# Editing a nanobody against the flagellar protein FliT

Target, flagellar protein FliT from Rhodospirillales (possibly one domain of it): MTNLAQVTESARDLRHKIRRGIEAAEKGDVIDLLPVQAEVDSLCAALAALPKDESDAVQSDVIGLVEELSTLSDKLNQGLVIIRNELKDLSERQRAVSAYGKAP

Starting nanobody, numbered sequentially like the target: QVQLQESGGGLVQAGGSLRLSCAASGSLFWLSRMGWYRQAPGKQRELLASISPSGRTKYADSVKDRFTISRDNAKNTVYLQINSLKPEDTAVYYCNSETLVSGLTFETYWGQGTQVTVSS

Predicted complex (target, then binder):
Amino acid sequence: MTNLAQVTESARDLRHKIRRGIEAAEKGDVIDLLPVQAEVDSLCAALAALPKDESDAVQSDVIGLVEELSTLSDKLNQGLVIIRNELKDLSERQRAVSAYGKAP
Amino acid sequence: QVQLQESGGGLVQAGGSLRLSCAASGSLFWLSRMGWYRQAPGKQRELLASISPSGRTKYADSVKDRFTISRDNAKNTVYLQINSLKPEDTAVYYCNSETLVSGLTFETYWGQGTQVTVSS
């Protein structure tokens, strides 16, 4: 069931998907992260099943993956802060327009 | 479940040095981003230094020439070397861990802190 070559390939494929996700987040594009979440969970399960010497062999790939996931998470959180501030500004403008229209 | 235990604090004279340690329990320490913070009475908690799983470090400008963060993955421990200490460095020092727990979810775990007191 566990296979070092398959785990290594999966980690590298997932890193490519995450890098594309980082680029999309930087552009403000909409991204579907459900497949990434599922693939990360599957990879973590496969890593836990590897013998220690095989787990050590993929260590640099896994470290790279986790650092890229952290970067993606940071980009998404920055986007959420921007969106929250824009929604707050929109809400404040909506109240001002409504009050202004009552006393034209 | 990650538990963190800081040690190495104490009373030290100005100009002195301390080495703080943070021992982590649990597996996969080598995948966690580790950090050191401090909080003085009446002040907000301040990030001092962080170290990524690959060993890349970042420092707050206020401390970058005096503090050094390092990690020892074999011992599941992160260190903060704090040199040329000043009375304004007096604070409780905390370590934290940002650990991947599920998919894209990172959880932050905190230690209970260690007191550093710098006398003039």
């Amino acid at each position: 069931m566990t296979n070092l070559a398959q785990v290594t390939e999966s980690a590298r494929d997932l890193r490519h998907k995450i890098r594309r996700g980082i680029e999309a987040a930087e552009k403000g594009d909409v991204i579907d992260l459900l497949p990434v979440q599922a693939e990360v969970d599957s990879l973590c399960a496969a890593l836990a099943a590897l013998p220690k010497d095989e787990s050590d062999a993929v260590q640099s790939d896994v470290i790279g993956l986790v650092e890229e996931l952290s970067t993606l998470s940071d980009k998404l959180n920055q986007g959420l802060v921007i969106i929250r501030n824009e929604l707050k500004d929109l809400s404040e403008r909506q109240r001002a327009v409504s009050a202004y229209g009552k006393a034209p | 479940q990650v538990q963190l235990q800081e040690s190495g604090g104490g009373l030290v004279q100005a100009g002195g040095s301390l080495r703080l340690s943070c021992a982590a329990s649990g597996s996969l320490f080598w995948l966690s981003r580790m950090g050191w913070y401090r909080q003085a009475p009446g002040k907000q908690r301040e990030l001092l230094a962080s170290i990524s799983p690959s060993g890349r470090t970042k420092y707050a400008d206020s401390v970058k020439d005096r503090f050094t963060i390092s990690r020892d993955n074999a011992k599941n421990t992160v260190y903060l070397q704090i040199n040329s200490l000043k009375p304004e460095d007096t604070a409780v020092y905390y370590c934290n861990s940002e650990t991947l727990v599920s998919g894209l979810t990172f959880e932050t775990y905190w230690g209970q802190g260690t007191q550093v007191t710098v006398s003039s």

All structures and binding outcomes below came from computational prediction, not from measurement.

## 1. S52G + L104F + F106L

The mutant S52G + L104F + F106L was a poorer predicted binder than the starting design, which served as the reference. The nanobody's CDR2 residue S52 had hydrogen-bonded to target E67. In CDR3, L104 had rested against target L33, Q37 and L69, and F106 against V66, L69, S70 and S73. The mutant could not be docked reliably, so its new contacts were unknown.

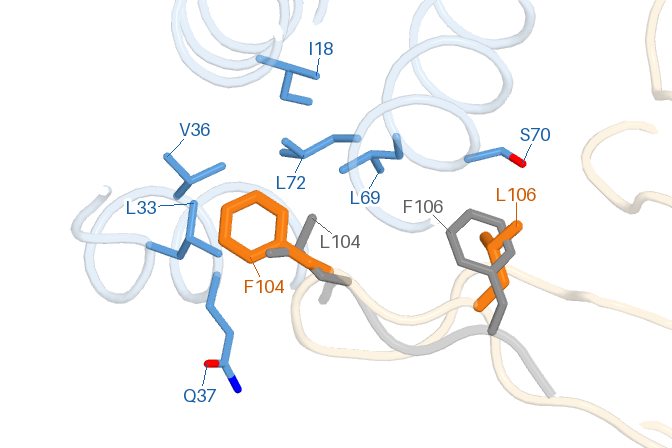
L104F and F106L near target L33, Q37, L69 and S70, with old side chains gray, new ones orange and target residues blue. Each close-up shows one of several predicted models, with close polar atoms joined by dashes; a bond that most other predictions lack is treated as absent in the text.

## 2. W30M + G103K

W30M + G103K also gave a poorer predicted binder. W30, in CDR1, had covered target Q59, V62 and I63, while the backbone of G103, in CDR3, had hydrogen-bonded to target D41. Methionine lacks tryptophan's broad face and lysine restricts the backbone more than glycine, but the placement was too uncertain to blame either.

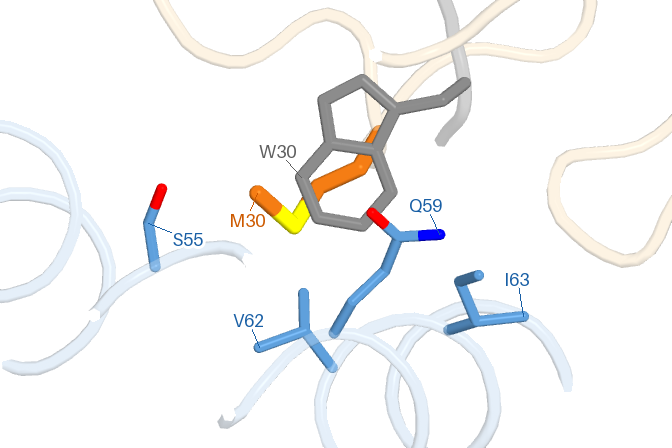
W30M beside target Q59, V62 and I63.

## 3. L100V + L104V

With L100V + L104V, the nanobody was a poorer predicted binder. L100, in CDR3, had only grazed target V40, C44, V66 and L69, whereas L104 had made firmer contact. The shorter valines may have fallen short of this nonpolar surface, though no dependable structure showed it.

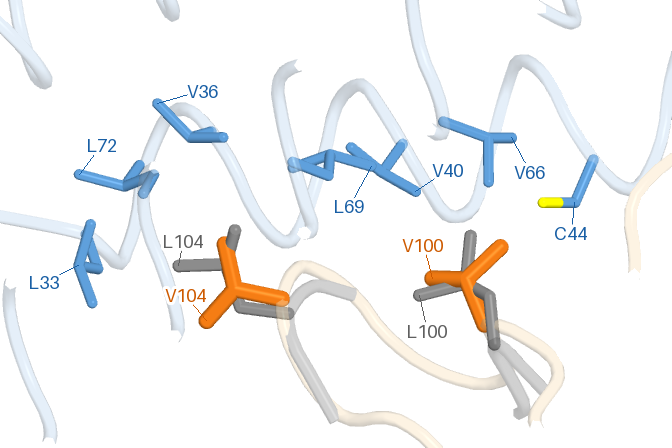
L104V and L100V among target L33, V36, V40, V66 and L69.

## 4. S52G + L104F

S52G + L104F was about as good a predicted binder as the reference, which was retained. G52 lost the hydrogen bond to target E67, and F104 kept target L33 and L69 while exchanging Q37 for V36 and L72. The effects may have cancelled, or both may have been small. Mutant 1 differed only by F106L, which implicated the loss of that aromatic ring in its decline.

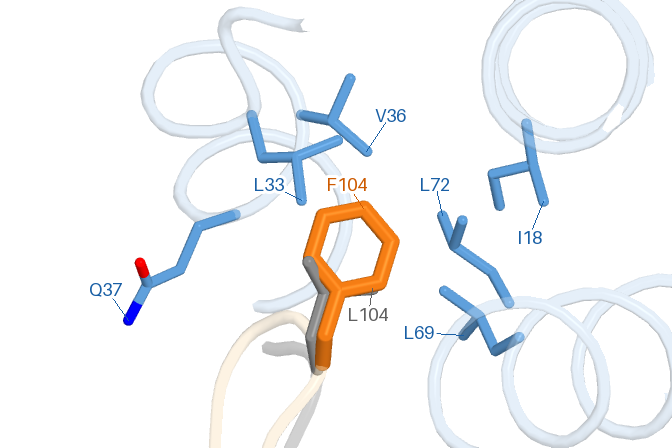
L104F near target L33, V36, L69 and L72.

## 5. E98R + L104T

E98R + L104T produced a better predicted binder and became the reference. E98, in CDR3, had held no lasting contact with FliT, but R98 hydrogen-bonded to target S70 and S73 and formed a salt bridge with D74. The smaller T104 kept target Q37 and L69 and traded L33 for V36. Offering a long, positive side chain to an acidic site was the likelier source of the gain, although neither edit was tried alone.

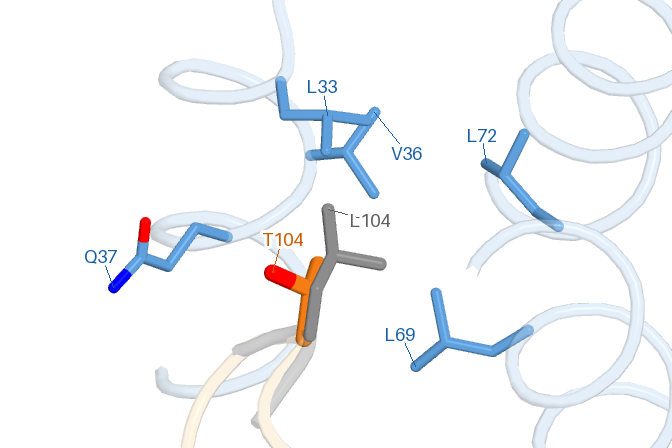
L104T near target L33, V36, Q37 and L69.

## 6. L100F + F106W

The mutant L100F + F106W was a poorer predicted binder than the new reference. The nanobody's L100 and F106 had both leaned on target L69, with F106 also covering V66, S70 and S73. Enlarging two side chains over the same helix may have crowded it, but the modelled arrangement was unreliable.

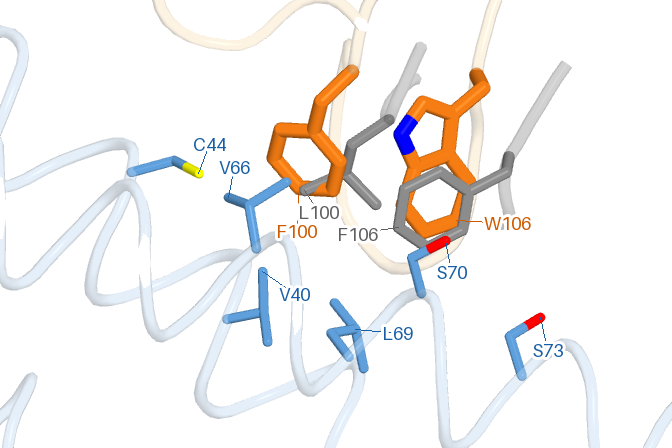
F106W and L100F around target V66, L69, S70 and S73.

## 7. L31E + R98K + F106Y

A far poorer predicted binder came from L31E + R98K + F106Y, with no trustworthy binding geometry. L31, in CDR1, had sat on target V62, I63 and V66, a nonpolar patch ill suited to glutamate. Lysine kept the charge of R98 but had fewer hydrogen-bond donors for target S70, S73 and D74. Tyrosine added a hydroxyl to the closely engaged F106 ring. Any of these could have contributed.

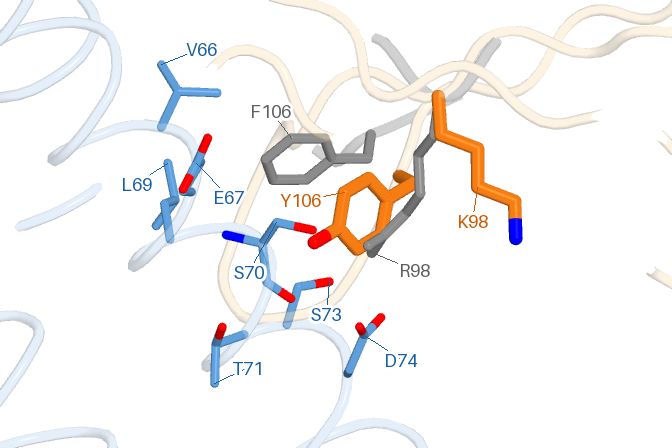
F106Y and R98K near target L69, S70, S73 and D74, with the mutant laid onto the earlier design's pose.

## 8. L31F + S54T + F106Y

L31F + S54T + F106Y was likewise a far poorer predicted binder. S54, in CDR2, had hydrogen-bonded to target E67 through both backbone and side chain. Threonine kept the hydroxyl but added a methyl group, and F31 brought more bulk toward target V62, I63 and V66. Without a credible complex, these edits could not be separated from F106Y.

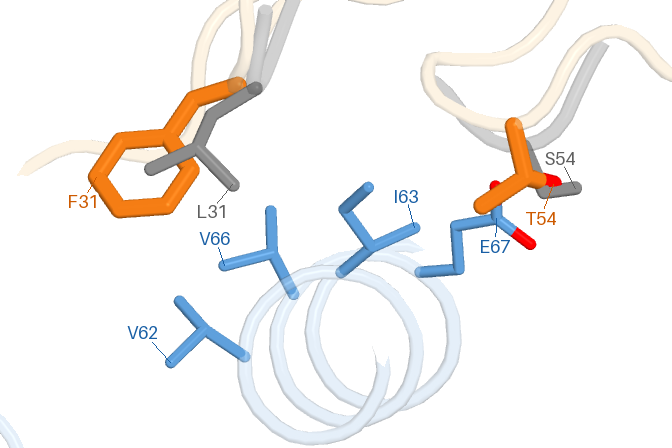
L31F and S54T near target V62, I63, V66 and E67, with the mutant laid onto the earlier design's pose.

## 9. R56Y + L100F + S102F

R56Y + L100F + S102F made the nanobody a far poorer predicted binder. R56 in CDR2 and S102 in CDR3 had brushed target E67 and D41 respectively, and L100 had contacted L69. The edits removed a positive charge near E67 and added bulky rings. As in mutant 6, L100F came with an uncertain placement, leaving the cause open.

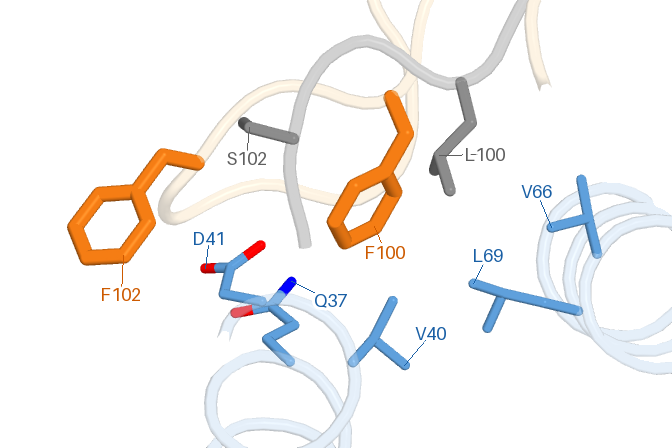
L100F and S102F near target V40, D41, V66 and L69.

## 10. W30Y + F106Y

The pair W30Y + F106Y yielded a far poorer predicted binder, again without a settled position on FliT. Y30 offered a smaller ring to target Q59, V62 and I63. F106Y had also appeared in mutants 7 and 8, suggesting that the site around target V66 and L69 accommodated the extra hydroxyl badly.

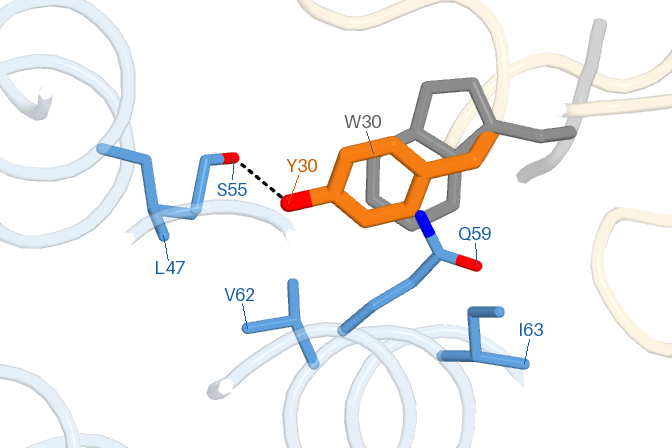
W30Y beside target Q59, V62 and I63.

## 11. G103M + F106I

G103M + F106I was a far poorer predicted binder too. Methionine added bulk where the nanobody's backbone had approached target D41, and isoleucine replaced the flat ring lying over target V66, L69, S70 and S73. Both were plausible liabilities, but no reliable new contacts could be assigned.

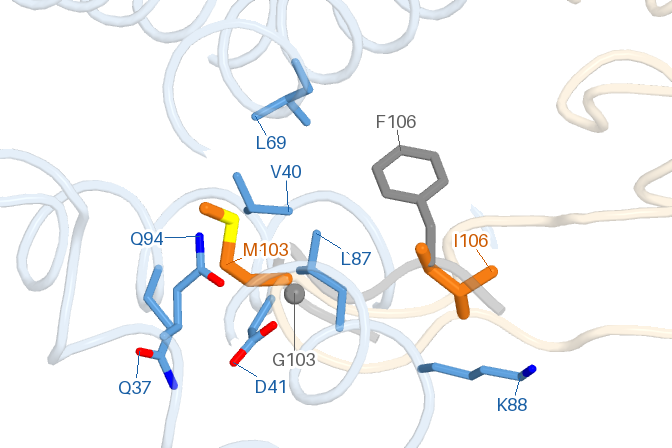
G103M and F106I, with target Q37, V40, D41 and L69 among the residues drawn.

## 12. W30Y + S32D + T99S

W30Y + S32D + T99S was a better predicted binder and took over as the reference. Y30 kept target Q59 and I63 but lost V62. The nanobody's positions 32 (CDR1) and 99 (CDR3) had no persistent target contact before or after, so the contacts did not explain the gain. Tyrosine was acceptable at position 30 here, which cast further suspicion on F106Y in mutant 10.

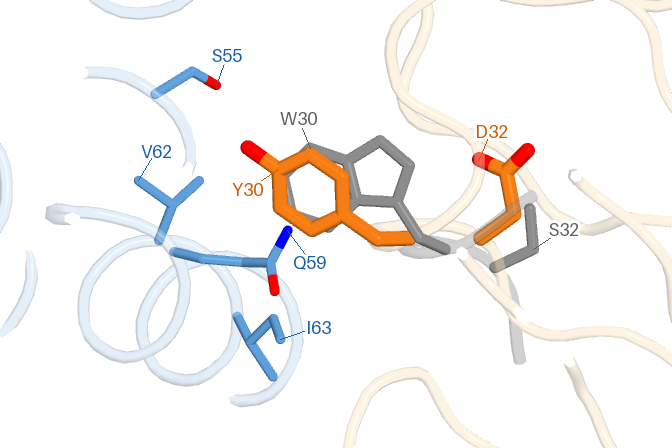
W30Y and S32D, with target Q59, V62 and I63.

## 13. L28F + T105L

With L28F + T105L came a better predicted binder and a new reference. Neither original residue had engaged FliT consistently. Now F28, in CDR1, lay against target C44, L47 and A48, and L105, in CDR3, against Q37, V40 and L69.

The neighbouring residues adjusted. L100 reached target V40 and the G103 backbone gained a hydrogen bond to Q37, while T104 lost its Q37 hydrogen bond and its packing against Q37 and L69. Covering more nonpolar surface probably outweighed those losses, though the share due to each edit was unknown.

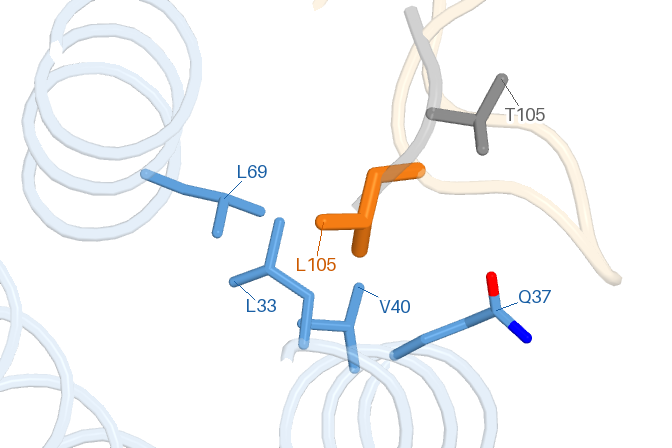
T105L among target L33, Q37, V40 and L69.

## 14. V101A + S102Y + E107K

The CDR3 mutant V101A + S102Y + E107K was a better predicted binder and was carried forward as the reference. Y102 settled against target D41, which serine had only skimmed. A101 remained marginal to D41, like valine, and position 107 still made no sustained contact. The nanobody's L100 shifted from target V40 to C44, and P53, in CDR2, lost its contact with target E67. The tyrosine's larger surface may have helped, as may a more positive loop near an acidic target.

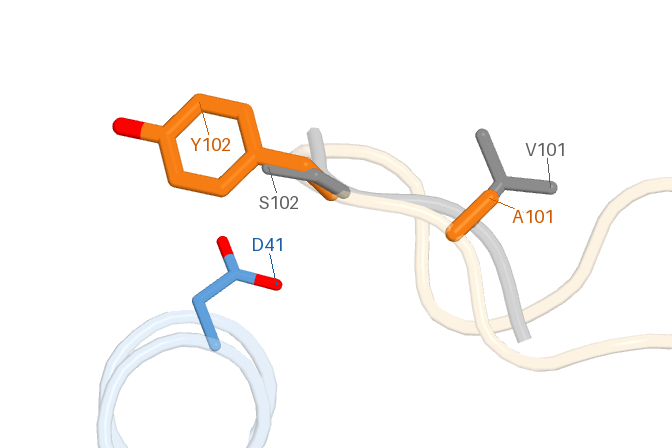
S102Y and V101A beside target D41.

## 15. Y30W + Y102G + T108D

Y30W + Y102G + T108D gave a far poorer predicted binder. W30 regained target V62, but G102 gave up D41, and the G103 backbone lost its hydrogen bond to that residue. CDR3 position 108 stayed out of contact. Elsewhere in the nanobody, S54 stopped packing against target E67, L100 gained V40, and L105 traded V40 for L33. Replacing tyrosine with flexible glycine may have loosened the loop, but the other edits could also have mattered.

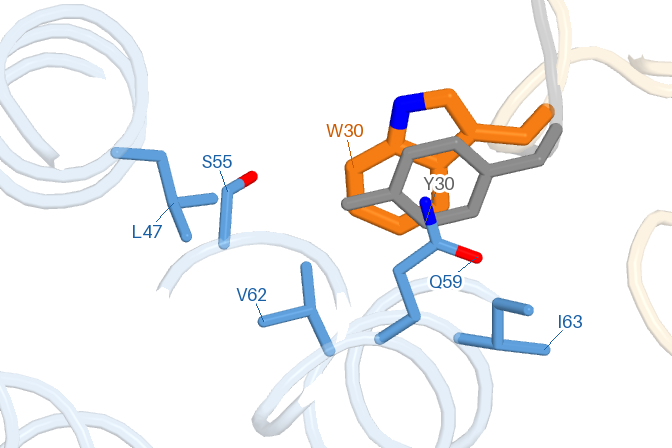
Y30W near target Q59, V62 and I63.

## 16. Y30F + G103L

The nanobody carrying Y30F + G103L was a poorer predicted binder. F30 retained target Q59 and I63, whereas L103 lost glycine's backbone hydrogen bonds to target Q37 and D41, keeping only faint contact. L100 also left target C44, and packing against target E67 passed from S54 to P53. The lost hydrogen bonds made G103L the likelier cause.

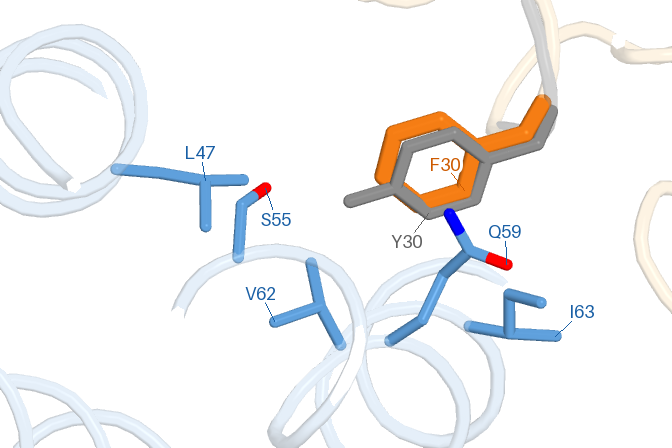
Y30F near target Q59, V62 and I63.

## 17. F28E + Y30W + G103Y

A far poorer predicted binder resulted from F28E + Y30W + G103Y. E28 abandoned target L47 and A48, as might be expected of a charge facing nonpolar residues. W30 added target V62, Y102 added C44, and S54 lost its packing against E67. Y103 kept both backbone hydrogen bonds, so these did not strictly require glycine. Losing the F28 ring was the clearest explanation, although Y30W had also accompanied the large drop in mutant 15.

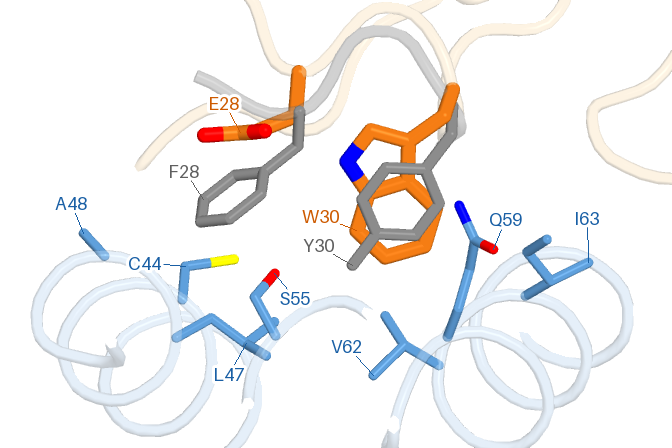
Y30W and F28E near target L47, A48, Q59, V62 and I63.

## 18. F28Y + P53R + L100M

F28Y + P53R + L100M was a far poorer predicted binder. F28 had contacted target L47 and A48, P53 target I63, and L100 target C44. The edits brought a hydroxyl, a charge and a more flexible chain to these largely nonpolar sites. The predicted complex was too doubtful to show which mattered.

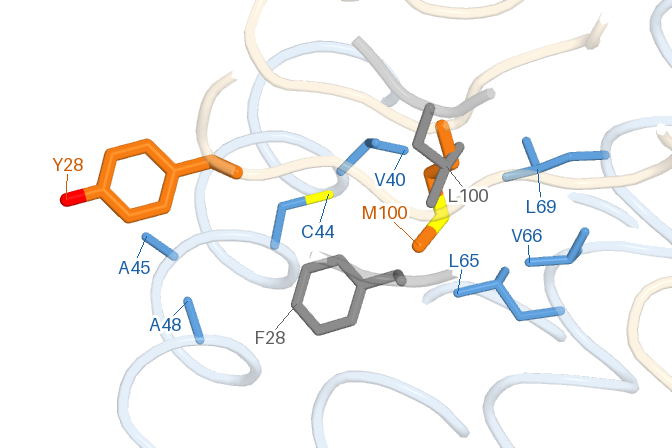
L100M and F28Y near target V40, C44, A48 and V66.

## The resulting design

Mutant 14 was the best overall and a far better predicted binder than the start, with a confidently modelled interface. It carried L28F + W30Y + S32D + E98R + T99S + V101A + S102Y + L104T + T105L + E107K.

Its sequence: QVQLQESGGGLVQAGGSLRLSCAASGSFFYLDRMGWYRQAPGKQRELLASISPSGRTKYADSVKDRFTISRDNAKNTVYLQINSLKPEDTAVYYCNSRSLAYGTLFKTYWGQGTQVTVSS

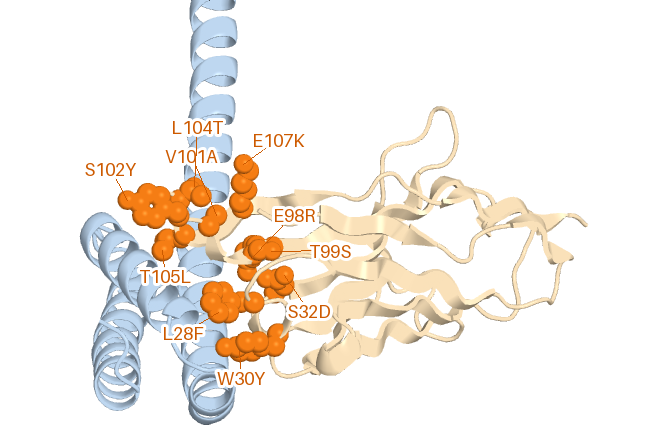
The final complex, with the target pale blue, the nanobody pale orange and side chains differing from the start shown as orange spheres.

## What FliT wants from a binder

The predictions favored nonpolar and aromatic side chains across FliT's helices. The nanobody's F106 covered target V66, L69, S70 and S73, and L105 covered Q37, V40 and L69. F28 met target L47 and A48, L100 met C44, and Y30, L31 and P53 shared the patch around I63.

They also favored polar partners for the acidic residues. The nanobody's R98 paired with target D74 and hydrogen-bonded to S70, while S52, S54 and a salt bridge from R56 engaged target E67. Y102 lay against target D41, the G103 backbone bonded to Q37 and D41, and the T104 backbone to Q37.

The predictions argued most clearly against replacing F106. Every mutant that changed L31, L100 or G103, or replaced F28, also fared worse, though always with accompanying edits. On that evidence, they favored keeping glycine at nanobody position 103, avoiding extra bulk at 100, and keeping charges away from the nonpolar sites met by 28 and 31.